The target is a LysM peptidoglycan-binding domain-containing protein from Oscillospiraceae, and the sequence used may represent only part of it. The site considered here is formed mostly by loops, with a few residues from neighbouring helices.

Target sequence: MVTYPEKLTSGYYRVRKAWKDSKSQVGAYRVLANAKAAADKNPGTHVFTNDGVAIYPVDDATDSGTADYRIHTVVKGDTLWDIAALYLGKGSRYPEIKTLNGLKSNVIYSGWKLKIPN

The starting design is a helical minibinder of 91 residues: SMKKLRKEFRKMKKKFKKFKSMSKKEKKEAIEKLVNFIMKAKGEMAKFEEKVLDEEFADDVTKKDKKEIKKNEKFVKKLNKFIKKIKKILN

The two are predicted to dock like this:
């Protein structure tokens, strides 16, 4: 059973209808209990981890709240262009990777774990 | 054009001669500019190759176009090698 911190020191628990639907976000909370309460008040919403994993309600693990990305660990020599070409079919799609990971810069370093949209 | 980008890279290389003596902030800014330049160069190469290699012109690709593609590939190899060298100096 995976457990989640009651209070985050970085990042947020986000409450949305779907991870890709940022416009449906009703709130972002560092305290898990507050995020759950918000989801209870807003039918059809889910609590997402900072990485986009739906964790509440727990019975919706296979529902629209599941993460829509995979993880790529950056290796020496990677650029966002090359990663986008490999996973997304076109290097020009690298801005999608930047948006999903909140990157402000094109610089990436080996060892980083990047979310790649499916 | 890729000709302009190759000229720009030569200027950037000169600025990187002093990379080791740069402050931490200057090194971060310099790396960011270099990565942005590499991304731009890869994008321009992809645009040129798509234009030249689309199905309608497959048999019409000239010797000049083939040489330019090869030259662009060599240029990207130089860029990748250079950024790896600079990042290695950083750490």
């Amino acid at each position: 059973m995976v457990t989640y911190p009651e209070k985050l020191t970085s990042g947020y628990y986000r409450v949305r209808k779907a991870w890709k639907d940022s416009k449906s976000q009703v709130g972002a909370y560092r305290v898990l209990a507050n995020a759950k309460a918000a989801a209870d008040k807003n039918p059809g919403t889910h609590v997402f981890t900072n990485d986009g994993v739906a964790i509440y309600p727990v019975d919706d693990a296979t529902d629209s709240g599941t993460a829509d990305y995979r993880i790529h660990t950056v290796v020496k020599g990677d650029t966002l262009w090359d990663i986008a070409a490999l996973y997304l079919g076109k290097g020009s799609r690298y801005p999608e990777i930047k948006t999903l990971n909140g990157l402000k810069s094109n610089v990436i370093y080996s060892g980083w774990k990047l979310k790649i949209p499916n | 054009s890729m000709k302009k980008l190759r000229k720009e890279f030569r200027k950037m290389k000169k600025k990187f001669k002093k990379f080791k003596s740069m402050s931490k902030k200057e090194k971060k800014e310099a790396i960011e500019k270099l990565v942005n330049f590499i991304m731009k160069a890869k994008g321009e190469m992809a645009k040129f190759e798509e234009k030249v290699l689309d199905e309608e012109f497959a048999d019409d690709v000239t010797k000049k176009d083939k040489k330019e593609i090869k030259k662009n590939e060599k240029f990207v190899k130089k860029l990748n090698k250079f950024i790896k060298k600079i990042k290695k100096i950083l750490n």

All structures and binding outcomes described here are computational predictions, not measurements. The starting design, which has no reliable modelled position on the target, serves as the first lead.

## Variant 1: E32Q + V35I

Both mutations lie in binder helix 2, where no contacts can yet be assigned. The variant ranks worse than the starting design and is dropped. Its placement is also uncertain, so contacts cannot explain the loss.

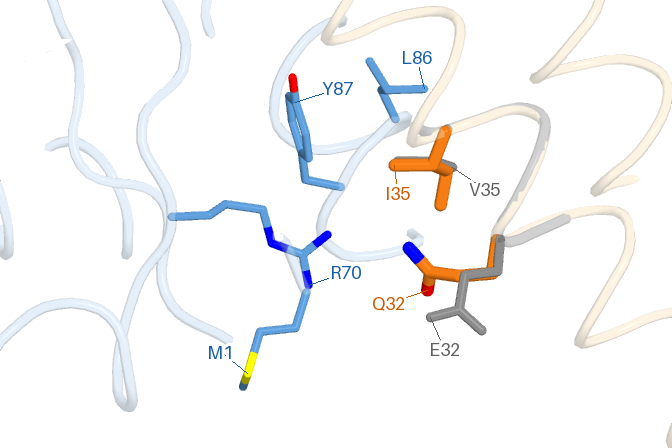
E32Q + V35I near target M1, R70, L86 and Y87 (blue), with old side chains gray, new ones orange and the old binder laid onto the new pose. These views use one predicted model apiece and draw its polar contacts as dashes; the text follows the consensus of the predictions, so the two can differ.

## Variant 2: I83L + K84N

These mutations reshape a hydrophobic side chain and remove a positive charge in helix 3, at positions with no assignable contacts. Predicted affinity rises, and the variant becomes the current lead. The binder now adopts a defined pose, with N84 against target K76 and L83 making no consistent contact. Removing a lysine near K76 may relieve repulsion, although the two mutations are not separated.

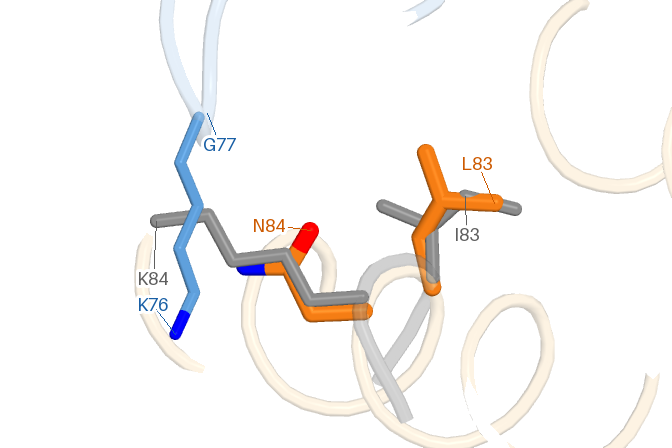
I83L + K84N beside target K76 and G77, with the old binder laid onto the new pose.

## Variant 3: L90K

Binder L90, at the end of helix 3, only grazes target Y109. With lysine here, predicted affinity is essentially unchanged, and the current lead stays. K90 makes no lasting contact, suggesting that the leucine contributes little.

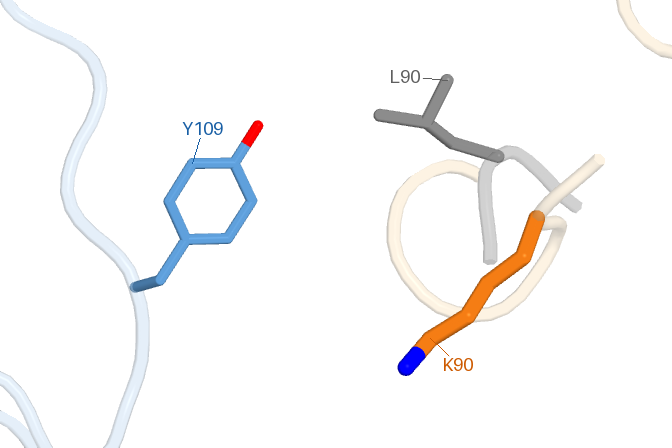
L90K with target Y109.

## Variant 4: I38K

Binder I38 in helix 2 lightly touches target T79. The variant is a far poorer predicted binder and is discarded. It has no reliable pose. Since the original contact is marginal, the cost may come from partly burying a charge or disturbing the binder's own helix packing.

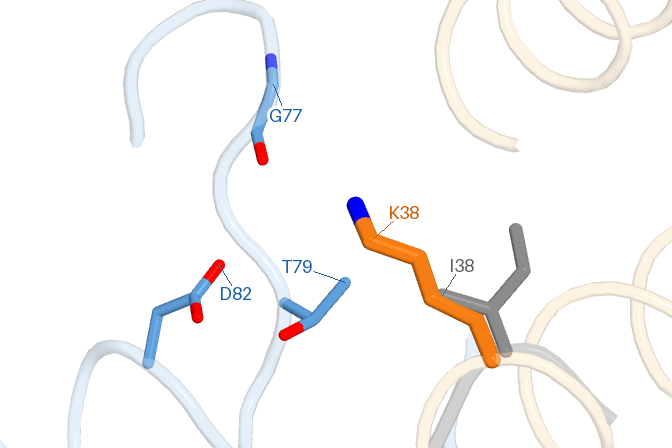
I38K on the earlier design's pose, near target G77, T79 and D82.

## Variant 5: K42A + N84Q

Binder K42 in helix 2 lies against target W81 and forms a salt bridge with D82, while binder N84 contacts target K76. Predicted affinity falls sharply, and neither mutation is kept. The pose becomes uncertain. Alanine offers neither the charge to pair with D82 nor a long chain to cover the tryptophan ring, a plausible cause, though N84Q may also contribute.

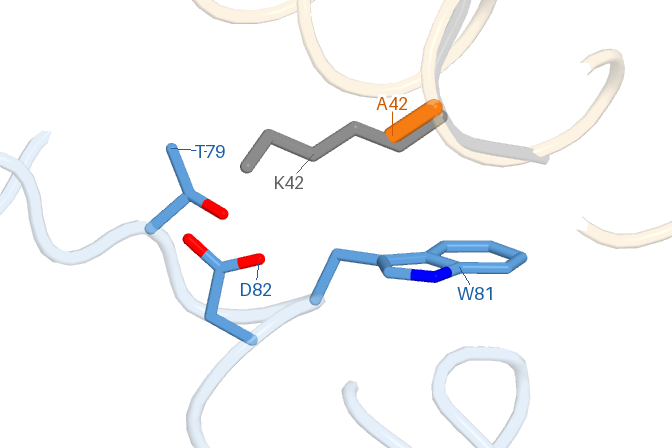
K42A on the earlier design's pose, with target T79, W81 and D82.

## Variant 6: N36H

Binder N36 in helix 2 hydrogen-bonds to target N106. Histidine is predicted to impair binding, so asparagine stays. The variant cannot be placed reliably. The bulkier ring probably fails to reproduce the hydrogen-bond geometry of the small amide.

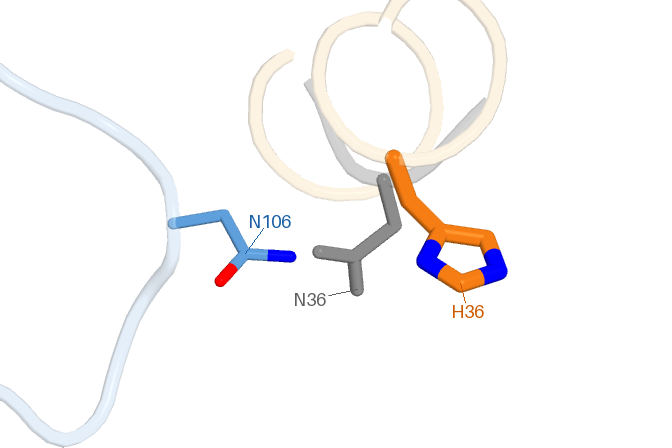
N36H with target N106.

## Variant 7: E32Y

Binder E32 in helix 2 hydrogen-bonds to target S105 and rests against V107. The variant ranks worse than the current lead and is set aside. No dependable pose emerges. A rigid aromatic ring may suit this loop less well than a flexible carboxylate side chain.

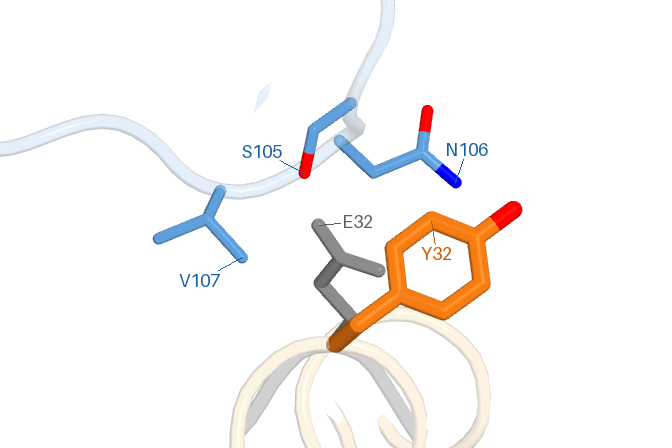
E32Y on the earlier design's pose, beside target S105, N106 and V107.

## Variant 8: N36Q + E49D

This pair lengthens the amide that bonds to target N106 and shortens binder E49, a helix 2 residue without a consistent target partner. Predicted affinity falls, and the current lead is retained. The binding mode is again unresolved. Together with N36H, this suggests that position 36 needs the reach of asparagine, although an effect of E49D is not excluded.

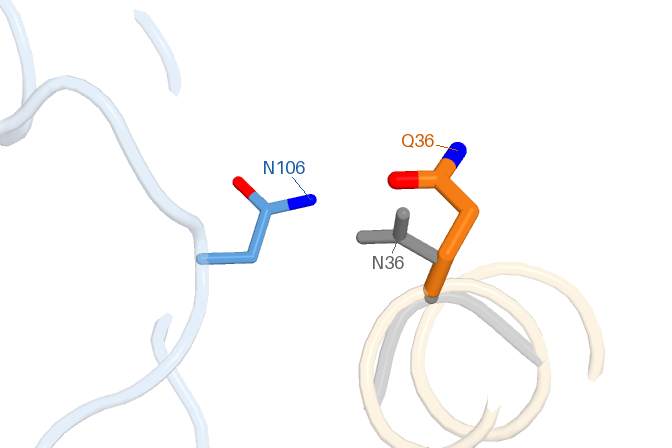
N36Q on the earlier design's pose, with target N106.

## Variant 9: I31F + L90K

Binder I31 in helix 2 sits against target V107, and binder L90 brushes target Y109. The result is a poorer predicted binder, which is not carried forward. It lacks a well-defined pose. Because L90K alone is neutral, I31F is the likely cause, perhaps because a phenyl ring is too large for the space beside V107.

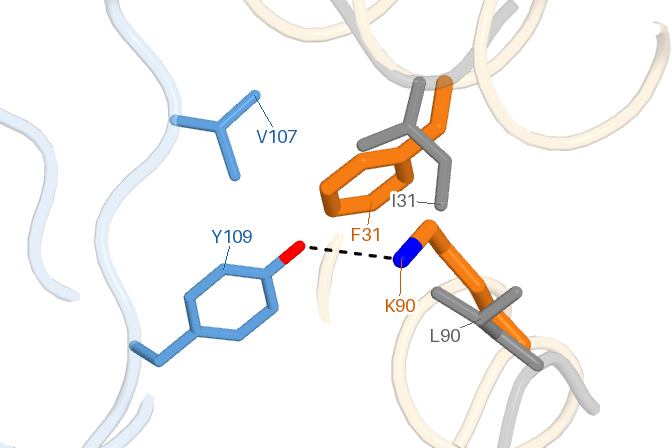
I31F + L90K with target V107 and Y109.

## Variant 10: D60N + K87Q

Binder D60 lies in a loop and has no regular target contact. K87, in helix 3, hydrogen-bonds to the backbone of target I108 and leans on Y109. The pair is predicted to improve binding and enters the current lead.

The pose shifts, with Q87 now contacting target K76 and hydrogen-bonding to the G77 backbone. Binder A46, L83 and K88 gain contacts with target W81, G77 and K76, respectively. A neutral amide plausibly approaches K76 more easily than lysine does, but D60N may share the credit.

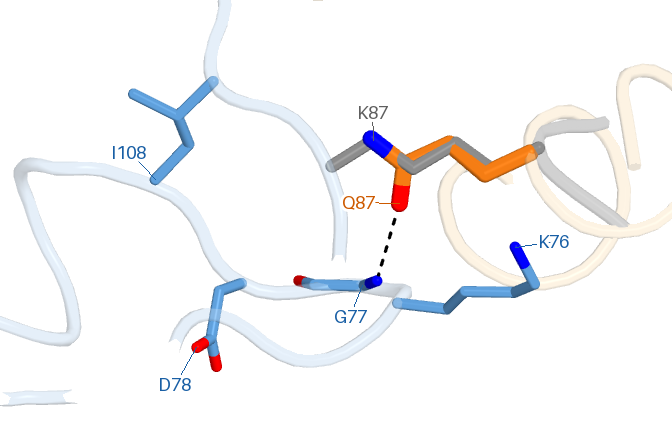
K87Q with target K76, G77, D78 and I108, the old binder laid onto the new pose.

## Variant 11: N84I

Binder N84 in helix 3 rests against target K76. With isoleucine, predicted affinity rises sharply, and this variant becomes the current lead. I84 contacts both K76 and G77. As the pose adjusts, binder K42 gains packing against target D82 and loses a hydrogen bond to T79. The hydrophobic side chain probably covers the aliphatic stem of K76 and the adjacent glycine without the cost of stripping water from an amide.

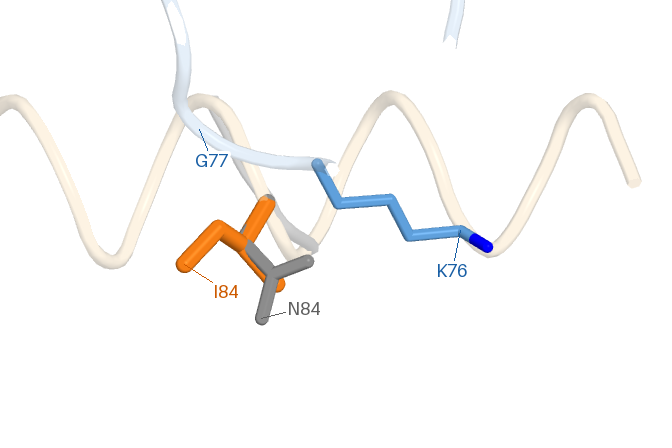
N84I with target K76 and G77, the old binder laid onto the new pose.

## Variant 12: E50D + L83I + I84K

Binder E50 in helix 2 has no persistent target contact, whereas L83 meets target G77 and I84 covers target K76 and G77. The variant ranks far worse and is rejected. In the shifted pose, D50 remains unengaged, I83 only skims G77, and K84 keeps G77 but loses K76. Packing of binder K42 against target D82, and of binder K88 against target K76, also disappears. Repulsion between K84 and K76 is a likely contributor, though it is not tested alone.

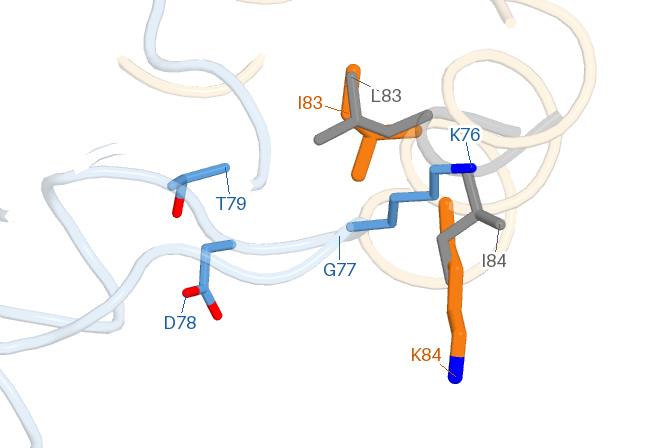
L83I + I84K with target K76, G77, D78 and T79.

## Variant 13: G43Q + L83I

Binder G43 in helix 2 makes a glancing contact with target W81, and binder L83 lies against target G77. Predicted affinity falls, leaving the current lead in place. The binder moves, and Q43 meets W81 while I83 scarcely reaches G77. The added bulk at position 43 may displace the helix, or β-branched isoleucine may fit the loop less well than leucine.

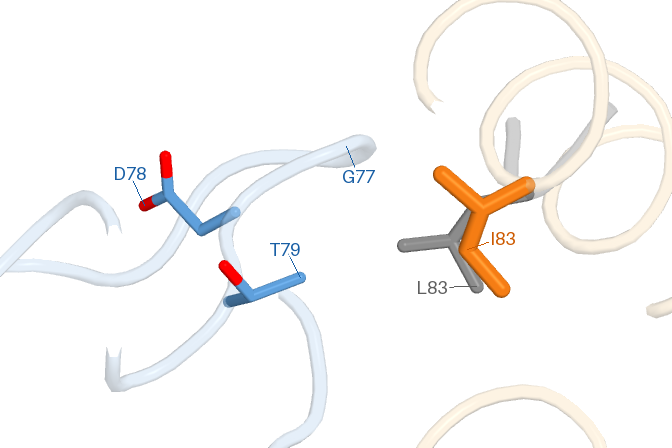
L83I with target G77, D78 and T79.

## Variant 14: M39E + N60D + L83I

Binder M39 in helix 2 nestles among target L80, W81, Y94 and N106. Binder N60 has no regular partner, and L83 contacts target G77. The combination is predicted to impair binding severely and is dropped. No reliable pose remains. A carboxylate in this largely hydrophobic patch is probably costly, although the other mutations may add to the loss.

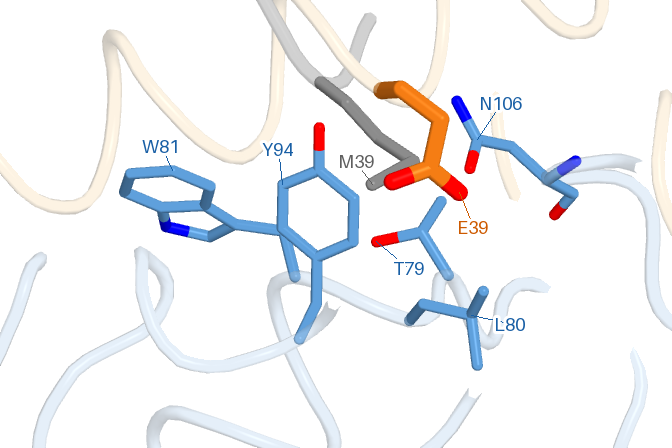
M39E on the earlier design's pose, among target T79, L80, W81, Y94 and N106.

## Variant 15: E49R + E73Q

Neither E49 in binder helix 2 nor E73 in helix 3 engages the target consistently. The variant ranks about level with the current lead and is not adopted. The pose shifts, but neither new residue finds a stable partner, which may be why the changes in charge are tolerated.

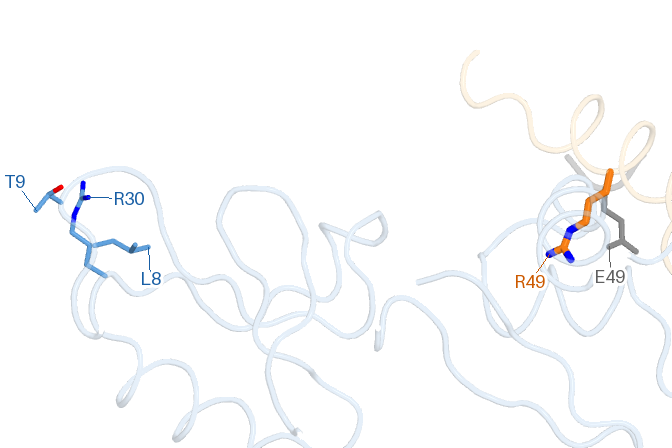
E49R with target L8, T9 and R30.

## Variant 16: E50D

This mutation shortens binder E50, which has no sustained contact with the target. Predicted affinity holds roughly steady, and the current lead stays. D50 is likewise unengaged, although binder E32 gains a hydrogen bond to target S105 as the pose moves. The result suggests that the loss in variant 12 arises from its helix 3 mutations.

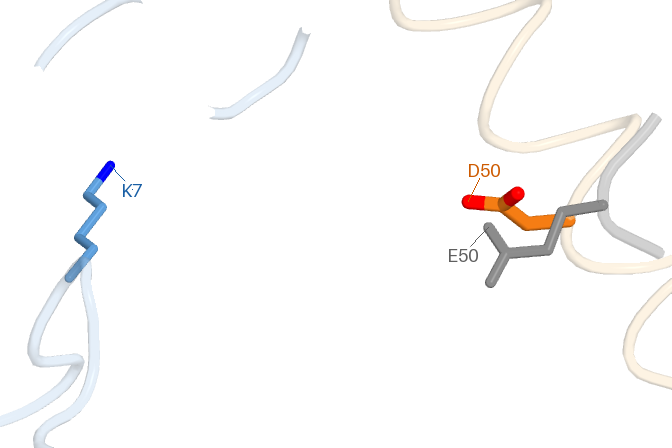
E50D with target K7.

## Variant 17: M39S + Q87S

Binder M39 contacts target L80, W81, Y94 and N106, while binder Q87 touches target K76 and bonds to the G77 backbone. The double serine variant is a much poorer predicted binder and is discarded. Its position on the target is unresolved. Serine is probably too small and polar to replace methionine and may be too short to reach G77, but these effects cannot be separated.

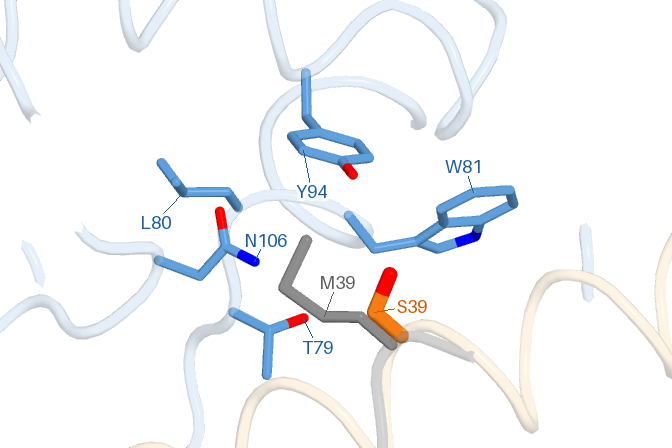
M39S on the earlier design's pose, among target T79, L80, W81, Y94 and N106.

## Variant 18: I31L + A46D + I69M

In binder helix 2, I31 contacts target V107 and A46 now only grazes target W81. I69 in helix 3 has no lasting target contact. The variant ranks better and becomes the current lead.

In the adjusted pose, L31 reaches target Y109 as well as V107, and D46 lies against W81 and hydrogen-bonds to it. M69 remains unengaged. Broader hydrophobic contact and an acceptor for the tryptophan NH could both help, but no single mutation can be credited.

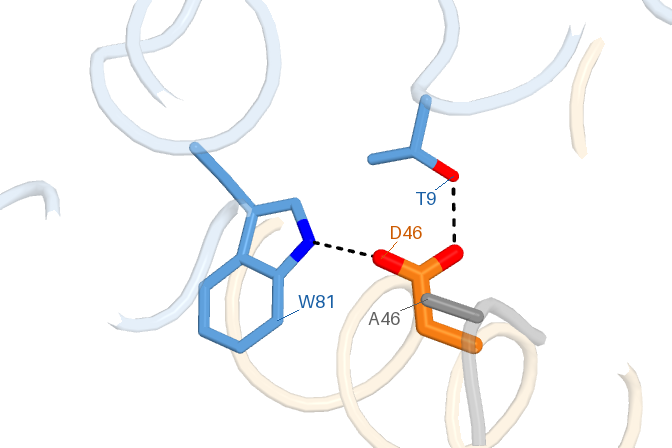
A46D with target T9 and W81.

## Final design

Variant 18 is the best design overall and a far better predicted binder than the start. It carries I31L + A46D + D60N + I69M + I83L + K84I + K87Q, and its interface is modelled with confidence.

Final sequence: SMKKLRKEFRKMKKKFKKFKSMSKKEKKEALEKLVNFIMKAKGEMDKFEEKVLDEEFADNVTKKDKKEMKKNEKFVKKLNKFLIKIQKILN

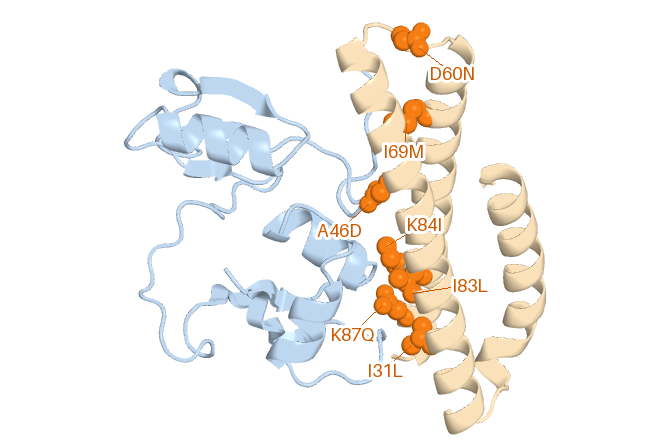
The final complex, with the target pale blue, the binder pale orange and side chains that differ from the start as orange spheres.

## What the target favors

Along binder helix 2, the predictions favor a long hydrophobic side chain at position 39, where methionine contacts target T79, W81, Y94 and N106. Beside it, K42 covers target W81 and pairs with D82, and D46 offers W81 a hydrogen-bond acceptor. The target loop from N106 to Y109 is met by aliphatic L31 and V35, flexible E32 and the short amide of N36. Binder E49 forms a salt bridge with target R30 in the final model, although its importance in that pose is untested.

Along helix 3, the predictions favor uncharged residues at positions 83, 84 and 87, facing target K76 and G77, with binder K88 also contacting K76. Isoleucine at 84 has the clearest support, while leucine at 83 and a backbone-bonding glutamine at 87 are supported only by combined mutations.

The predictions argue against lysine at binder position 38, aromatic rings at 31 or 32, and larger side chains at 36. With less certainty, because other mutations accompany them, they also disfavor glutamate or serine at 39, loss of the lysine at 42, isoleucine at 83 and a positive charge at 84.